# Editing an antibody Fv against a maltose PTS EIIB domain

The target is the EIIB type-1 domain of the Bacillus subtilis PTS system maltose-specific EIICB component.

Target sequence: DDTAFLYIEALGGKDNITEVTNCATRLRVSVKDETKVEPDSVFRALGAHGVVRNGKAFQVIIGLSVPQMRERVEKILNQ

Starting Fv, numbered sequentially along each chain: VH: EVTLKESGPALVKPTQTLTLTCTFSGFSLDFEGESLGWIRQPPGKALEWLANIFSNDGKSYNPSLKNRLTISKDTSKNQVVLTMTNMDPVDTATYYCARSLGRLFFVWGQGTMVTVSS VL: DIQMTQSPSSLSASVGDRVTITCLASEDIDYVLAWYQQKPGKAPKLLIYAARRLRSGVPSRFSGSGSGTDYTLTISSLQPEDFATYYCQQIFKTPTTFGGGTKVEIK

Folding the sequences together gives this model.
């Protein structure tokens, strides 16, 4: 399985994610239910540098490879 | 299909250096946080983490074994190599290579048994 | 280093039983815990990460719970294929460490 699945599940699962995009180093995600999103320490354990949270909007700080990760996430979400 | 296969000697004498190779296929280390790690398990005992090497060539070692371990990768061959010096009978174990995100090991090779004895 | 104390070390149960396995961390690990299943002669297989998130393809009879220092793996209705040893792993601090394992035997 793809490492994108692990991030998707940490974000509350496929059905919890409503939008995904990215900036230079961050995966930008909107969710339905923010209480389903794992603590920052889980994302750091999965290799992220951190998470910025604002309500239902989340930025997972991954690094310069984030456009490729975003594409894999989108592929899984559109299945 | 993702596969990982460990290779190396089945028998090593005390004081010798062990070199293990993990050959992998079906993925590449493309993204920050992706890595390959080595974990060992003595017969009938718990798992012990040894080392990880990350896509950016970052390396992380178990501090208790740091002076004995070297991890490297050759992305052109889809291989990760672990070297462990000064082997001792207590190092007898099955050695696993595993694909990880951070230090979460989500795909494991079948392991290779290494016996250290004279 | 964070010590992971797993209990019981072994248990025997019948098909259909509810089985619980506990893992106690020496300090708060903030849900950063994984559970692995290892069948004899095989490599470990990831079941659960983040204490409660089931890996894709893992049967729903497996569940994880807990917080802080205390975590539990539950098998709601034990099946013959669940005969295995189960390990927890904390990933909160380096070095990542594993519990001592719980061997589940089917009567």
């Amino acid at each position: 399985d793809d490492t994108a699945f692990l991030y998707i599940e940490a974000l509350g699962g496929k059905d919890n994610i409503t939008e995904v995009t990215n900036c230079a180093t961050r995966l930008r995600v909107s969710v339905k239910d923010e209480t389903k999103v794992e603590p920052d320490s889980v994302f750091r354990a999965l290799g992220a540098h951190g998470v910025v949270r604002n309500g239902k909007a989340f930025q997972v700080i991954i690094g310069l490879s984030v456009p490729q990760m975003r594409e894999r996430v989108e592929k899984i979400l559109n299945q | 299909e993702v596969t990982l296969k460990e290779s190396g000697p089945a028998l090593v004498k005390p004081t010798q250096t062990l070199t293990l190779t993990c050959t992998f296929s079906g993925f590449s280390l493309d993204f920050e946080g992706e890595s390959l790690g080595w974990i060992r398990q003595p017969p009938g005992k718990a798992l012990e983490w040894l080392a990880n090497i990350f896509s950016n060539d970052g390396k992380s070692y178990n501090p208790s074994l740091k002076n004995r371990l070297t991890i490297s990768k050759d992305t052109s061959k889809n291989q990760v190599v672990l070297t462990m010096t000064n082997m001792d009978p207590v190092d007898t174990a099955t050695y696993y290579c595993a694909r990880s995100l951070g230090r979460l090991f989500f795909v494991w090779g079948q392991g290779t048994m290494v016996t250290v004895s004279s | 280093d964070i010590q992971m104390t797993q209990s019981p070390s072994s248990l025997s149960a019948s098909v259909g039983d509810r089985v619980t396995i506990t893992c106690l961390a020496s300090e708060d690990i903030d849900y950063v815990l994984a559970w692995y299943q290892q069948k004899p002669g095989k490599a470990p297989k990831l079941l659960i990460y983040a204490a409660r998130r089931l890996r894709s393809g893992v049967p729903s009879r497996f569940s994880g719970s807990g917080s802080g220092t205390d975590y539990t793996l539950t098998i709601s209705s034990l099946q013959p294929e669940d005969f295995a040893t189960y390990y927890c792993q904390q990933i909160f601090k380096t070095p990542t460490t594993f519990g001592g394992g719980t061997k589940v035997e089917i009567k």

All structures and binding effects here, however plausible, are computed rather than measured.

## Round 1

What does light-chain Arg55→Met do in CDR-L2?

Result: Predicted affinity is higher, and this becomes the running best. Arginine's salt bridge with target Asp1 gives way to methionine packing against target Leu6, while light-chain Tyr49 gains a hydrogen bond to the target's Ala10 backbone. A nonpolar contact may be worth more here than a charge pair at the target's chain end.

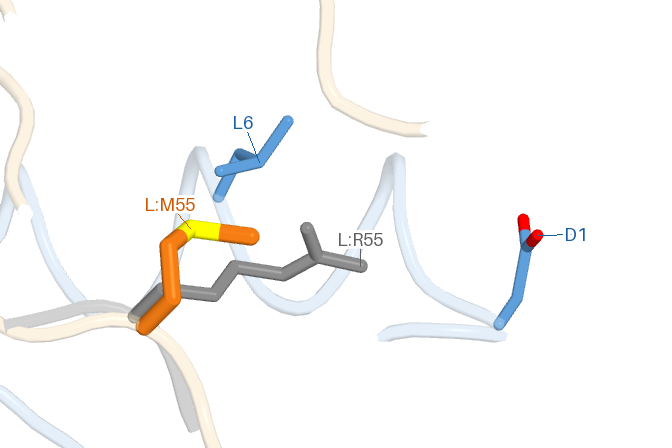
Light-chain Arg55→Met beside target Asp1 and Leu6, with the old side chain gray, the new one orange and the target's residues blue. Throughout, dashed lines are the polar contacts of just the one model drawn; a bond that most other predictions lack is treated as absent in the text.

## Round 2

Does lengthening a CDR-L1 acid, light-chain Asp30→Glu, matter?

Result: Predicted affinity is about the same, so aspartate stays. Glutamate keeps the packing and backbone hydrogen bond with target Ser41, but loses the side-chain bond to it and the contact with target Pro39. Heavy-chain Phe31 also trades some partners, with no evident net gain.

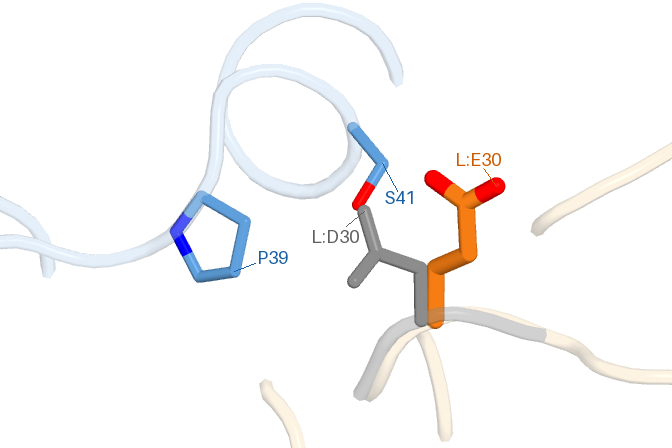
Light-chain Asp30→Glu with target Pro39 and Ser41.

## Round 3

How do heavy-chain Phe31→Thr and Glu32→Met fare together in CDR-H1?

Result: Predicted affinity is far lower, and both are discarded. Phenylalanine lies against target Ser65, Gln68, Met69 and Arg72, a surface threonine hardly reaches. Methionine packs against target Ile62, Ser65 and Met69, where glutamate made little contact, but heavy-chain Glu34 lets go of target Thr3. Losing the ring is a plausible cause, though neither edit is tested alone.

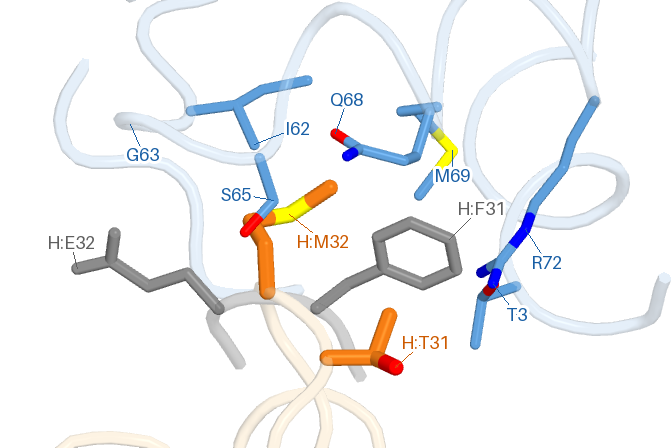
Heavy-chain Phe31→Thr and Glu32→Met with target residues including Ile62, Ser65, Gln68, Met69 and Arg72.

## Round 4

What follows from light-chain Phe92→Leu in CDR-L3?

Result: Predicted affinity hardly moves, and the running best stands. Phenylalanine rests on target Ser41, which leucine only grazes, and light-chain Ile91 loses contact with target Ala45. The ring's packing seems to contribute little.

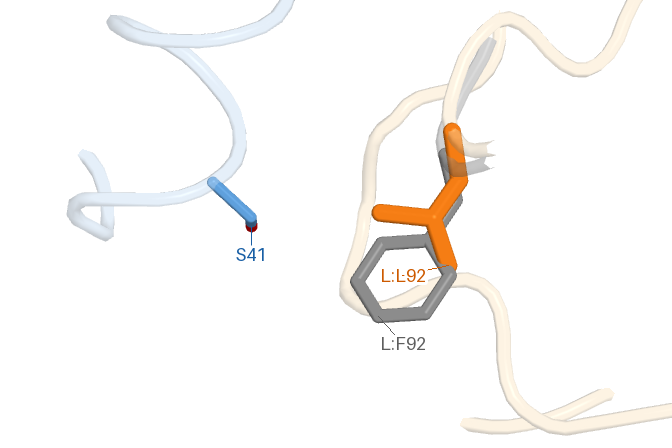
Light-chain Phe92→Leu beside target Ser41.

## Round 5

What about light-chain Ser56→Val in CDR-L2?

Result: There is no appreciable change in predicted affinity, so serine remains. Valine settles against target Phe5, which serine only brushes, and heavy-chain Arg99 gains a hydrogen bond to the target's Asp1 backbone. Added contacts need not bring a benefit.

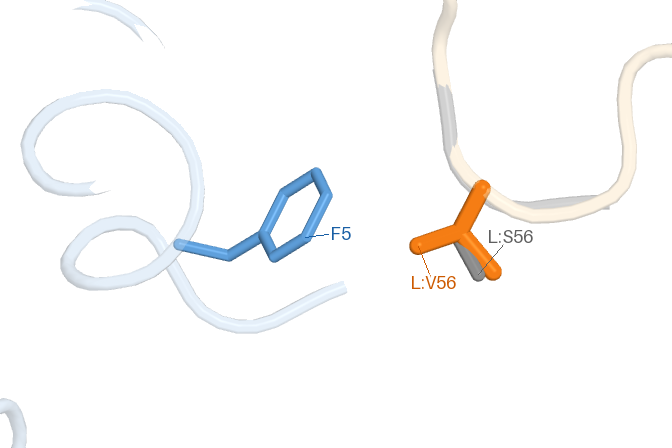
Light-chain Ser56→Val beside target Phe5.

## Round 6

How does the design respond to heavy-chain Glu32→Ser in CDR-H1?

Result: Predicted affinity stays level, and the edit is not kept. Glutamate skims target His49, Ile62, Gly63 and Ser65, whereas serine hydrogen-bonds to the Ile62 backbone. Gains elsewhere include a salt bridge from heavy-chain Glu34 to target Arg72. The contacts do not explain the flat outcome.

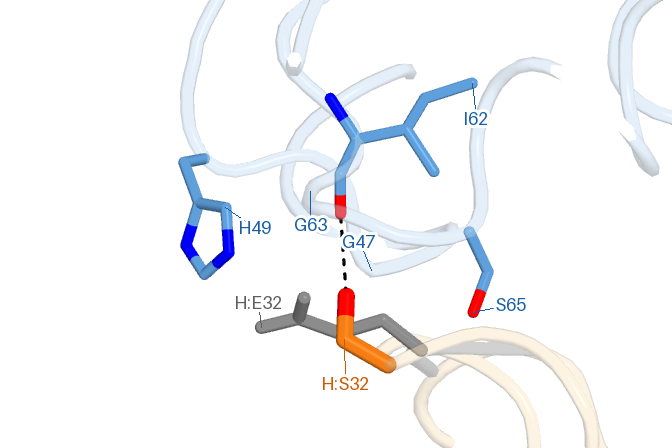
Heavy-chain Glu32→Ser with target Gly47, His49, Ile62, Gly63 and Ser65.

## Round 7

What is the effect of heavy-chain Val107→His in CDR-H3?

Result: The edit leaves predicted affinity essentially unchanged and is set aside. Valine has no lasting contact with the target, while histidine touches and hydrogen-bonds to target Asp2. Such a bond may do little more than replace one with water.

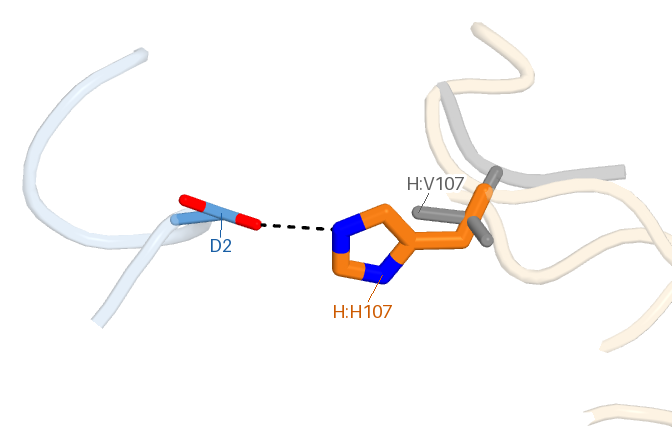
Heavy-chain Val107→His beside target Asp2.

## Round 8

What happens with light-chain Asp30→Ser in CDR-L1 and Phe92→Ser in CDR-L3?

Result: The pair gives lower predicted affinity and is dropped. Light-chain Ser30 keeps only the backbone hydrogen bond to target Ser41, losing aspartate's side-chain bond and its packing against target Pro39 and Ser41. Light-chain Ser92 no longer reaches Ser41, and light-chain Val32 loses target Val42. Each position tolerated a milder edit, so shrinking both may leave this patch too bare.

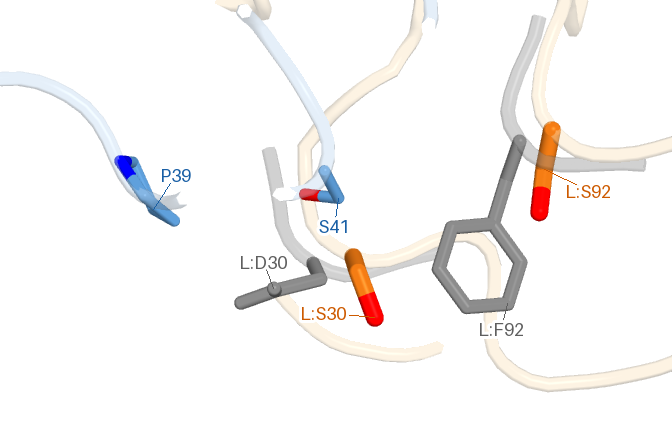
Light-chain Asp30→Ser and Phe92→Ser with target Pro39 and Ser41.

## Round 9

What if heavy-chain Glu32→Ser is paired with Gly33→Leu in CDR-H1?

Result: Predicted affinity is lower, so neither is adopted. Both original residues make only glancing contact. Serine now hydrogen-bonds to target Ser65, and leucine meets target Tyr7, Gly47 and Ile62, but contacts elsewhere with target Thr3, Glu9 and Gln68 are lost. Since serine alone was neutral, leucine is the likely cause, perhaps through crowding or the loss of glycine's backbone freedom.

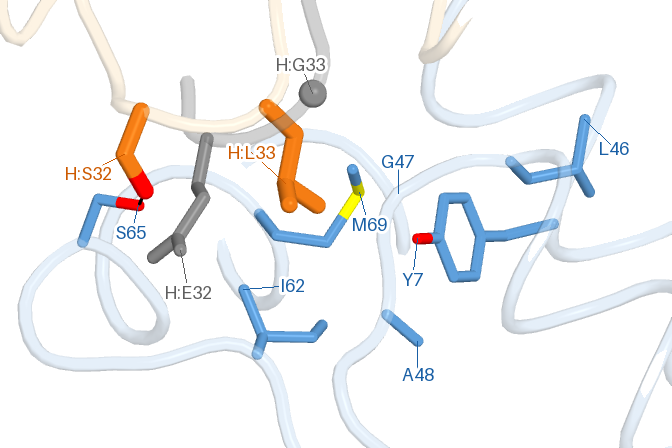
Heavy-chain Glu32→Ser and Gly33→Leu with target residues including Tyr7, Gly47, Ile62 and Ser65.

## Round 10

Does heavy-chain Asp30→Glu in CDR-H1 make a difference?

Result: Predicted affinity is much as before, and aspartate is retained. Its salt bridge with target Arg72 disappears, leaving glutamate faintly touching target Ser65. Heavy-chain Glu34 pairs with Arg72 instead, which may compensate.

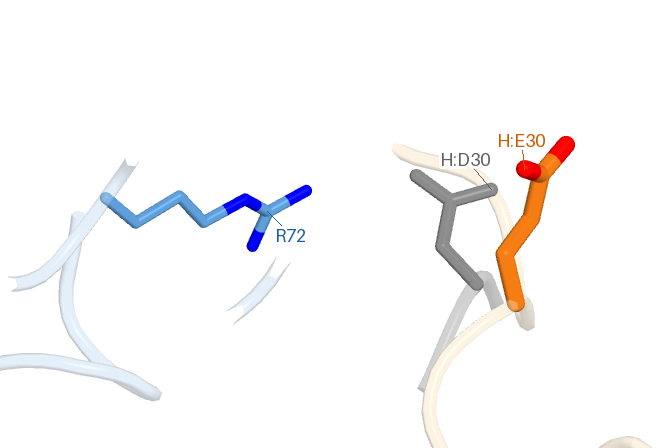
Heavy-chain Asp30→Glu beside target Arg72.

## Round 11

How does light-chain Arg52→Tyr fare in CDR-L2?

Result: Predicted affinity comes out far lower, so arginine stays. The salt bridge with target Glu38 becomes a hydrogen bond, and the Fv shifts on the target, with heavy-chain Phe31 leaving target Met69 and Arg72. The charge pair probably helps hold the binder in position.

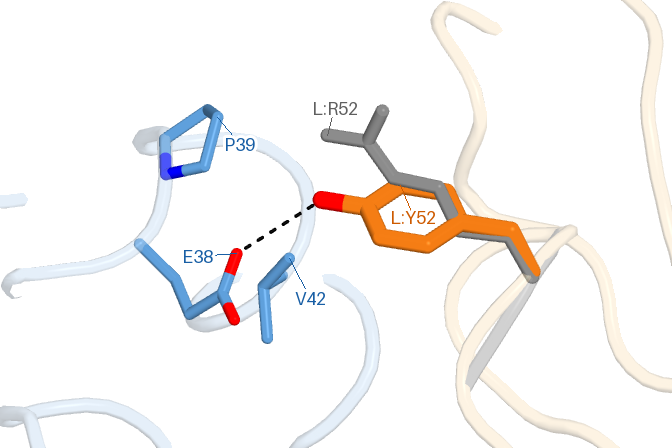
Light-chain Arg52→Tyr with target Glu38, Pro39 and Val42, the old binder superimposed on the new pose.

## Round 12

What comes of shortening a CDR-H1 acid, heavy-chain Glu32→Asp?

Result: Slightly higher predicted affinity makes this the running best. Where glutamate sat loosely, aspartate nestles against target Ile62 and Gly63 and hydrogen-bonds to the target's Leu64 and Ser65 backbone and Ser65 side chain. Heavy-chain Gly102 and Arg103 also gain backbone bonds to target Leu46 and Ala45, respectively. A short carboxylate seems to fit this loop-to-helix junction a little better than glutamate or serine.

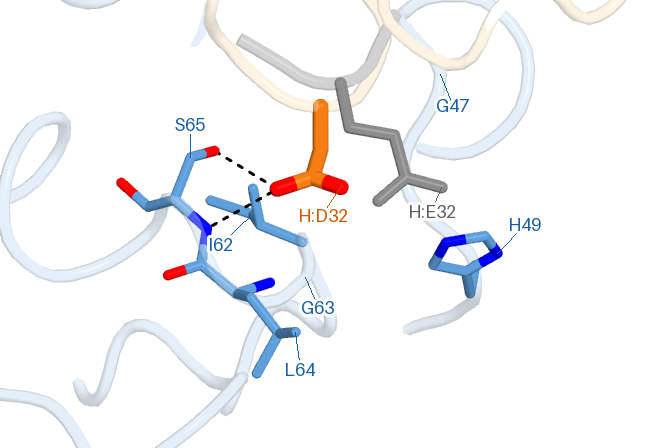
Heavy-chain Glu32→Asp with target residues including Ile62, Gly63, Leu64 and Ser65.

## Round 13

What do light-chain Tyr31→Lys in CDR-L1 and Ile91→Phe in CDR-L3 do together?

Result: Predicted affinity is higher, and both join the running best. Lysine keeps tyrosine's contact with target Pro39, and phenylalanine keeps isoleucine's with target Ala45. Light-chain Arg53 and Met55 gain packing against target Gly12 and Phe5, respectively, while light-chain Asp30 loses its backbone bond to target Ser41. These changes offer no clear explanation, and neither edit can be credited alone.

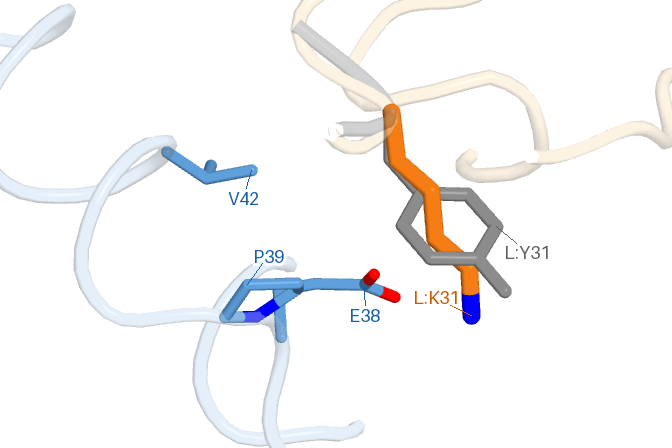
Light-chain Tyr31→Lys with target Glu38, Pro39 and Val42.

## Round 14

What happens with light-chain Tyr49→Val in the framework and Arg53→Asn in CDR-L2?

Result: Predicted affinity is lower, and the running best stands. Valine still touches target Leu6, but loses tyrosine's packing against target Glu9 and its hydrogen bonds to the target backbone at Leu6 and Ala10. Asparagine replaces arginine's salt bridge to target Glu38 with a hydrogen bond and gives up bonds to the target backbone at Glu9 and Lys36. Both replacements may be too short, though their separate effects are unknown.

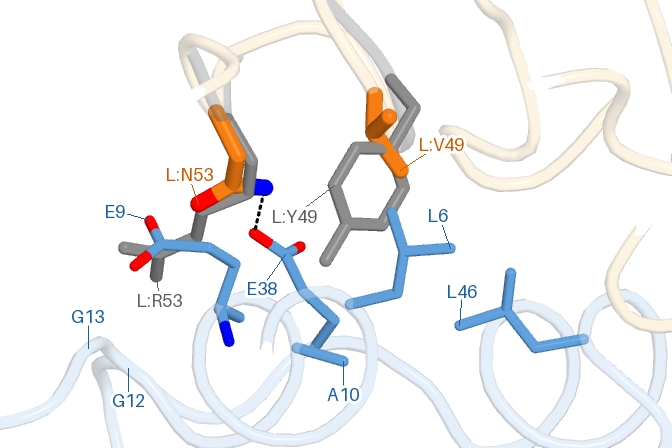
Light-chain Tyr49→Val and Arg53→Asn with target residues including Leu6, Glu9, Ala10 and Glu38.

## Which design is best overall?

The round 13 design carries heavy-chain Glu32→Asp and light-chain Tyr31→Lys, Arg55→Met and Ile91→Phe. Its predicted affinity is far higher than the starting design's, and its interface is modelled with confidence.

Final sequence: VH: EVTLKESGPALVKPTQTLTLTCTFSGFSLDFDGESLGWIRQPPGKALEWLANIFSNDGKSYNPSLKNRLTISKDTSKNQVVLTMTNMDPVDTATYYCARSLGRLFFVWGQGTMVTVSS VL: DIQMTQSPSSLSASVGDRVTITCLASEDIDKVLAWYQQKPGKAPKLLIYAARRLMSGVPSRFSGSGSGTDYTLTISSLQPEDFATYYCQQFFKTPTTFGGGTKVEIK

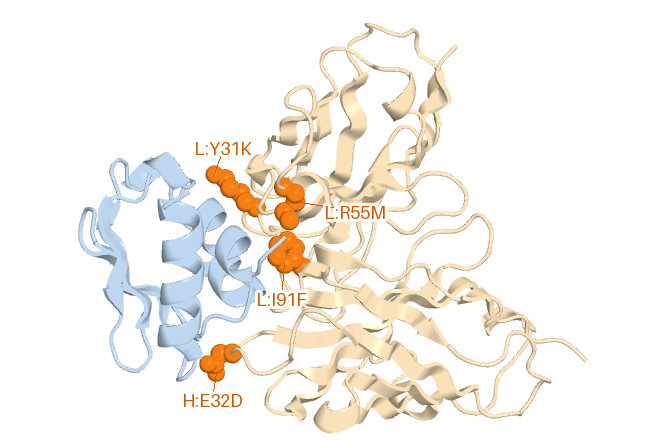
The final complex, with the target pale blue, the binder pale orange and side chains that differ from the start as orange spheres.

## What does this target want from a binder?

The predictions favor nonpolar cover around target Leu6, supplied by light-chain Met55 and the untested heavy-chain Leu101, Leu104 and Phe106. They favor positive charge facing target Glu38, most clearly light-chain Arg52, and slightly prefer a short acid at heavy-chain position 32. Paired edits also support an aromatic ring at heavy-chain position 31, the long hydrogen-bonding reach of light-chain Tyr49 and Arg53, and light-chain Lys31 together with Phe91.

Extra contacts with target Asp2 or Phe5 alone bring no predicted gain. The predictions argue against bulk at heavy-chain Gly33, shrinking light-chain positions 30 and 92 together, and giving up the salt bridges to target Glu38.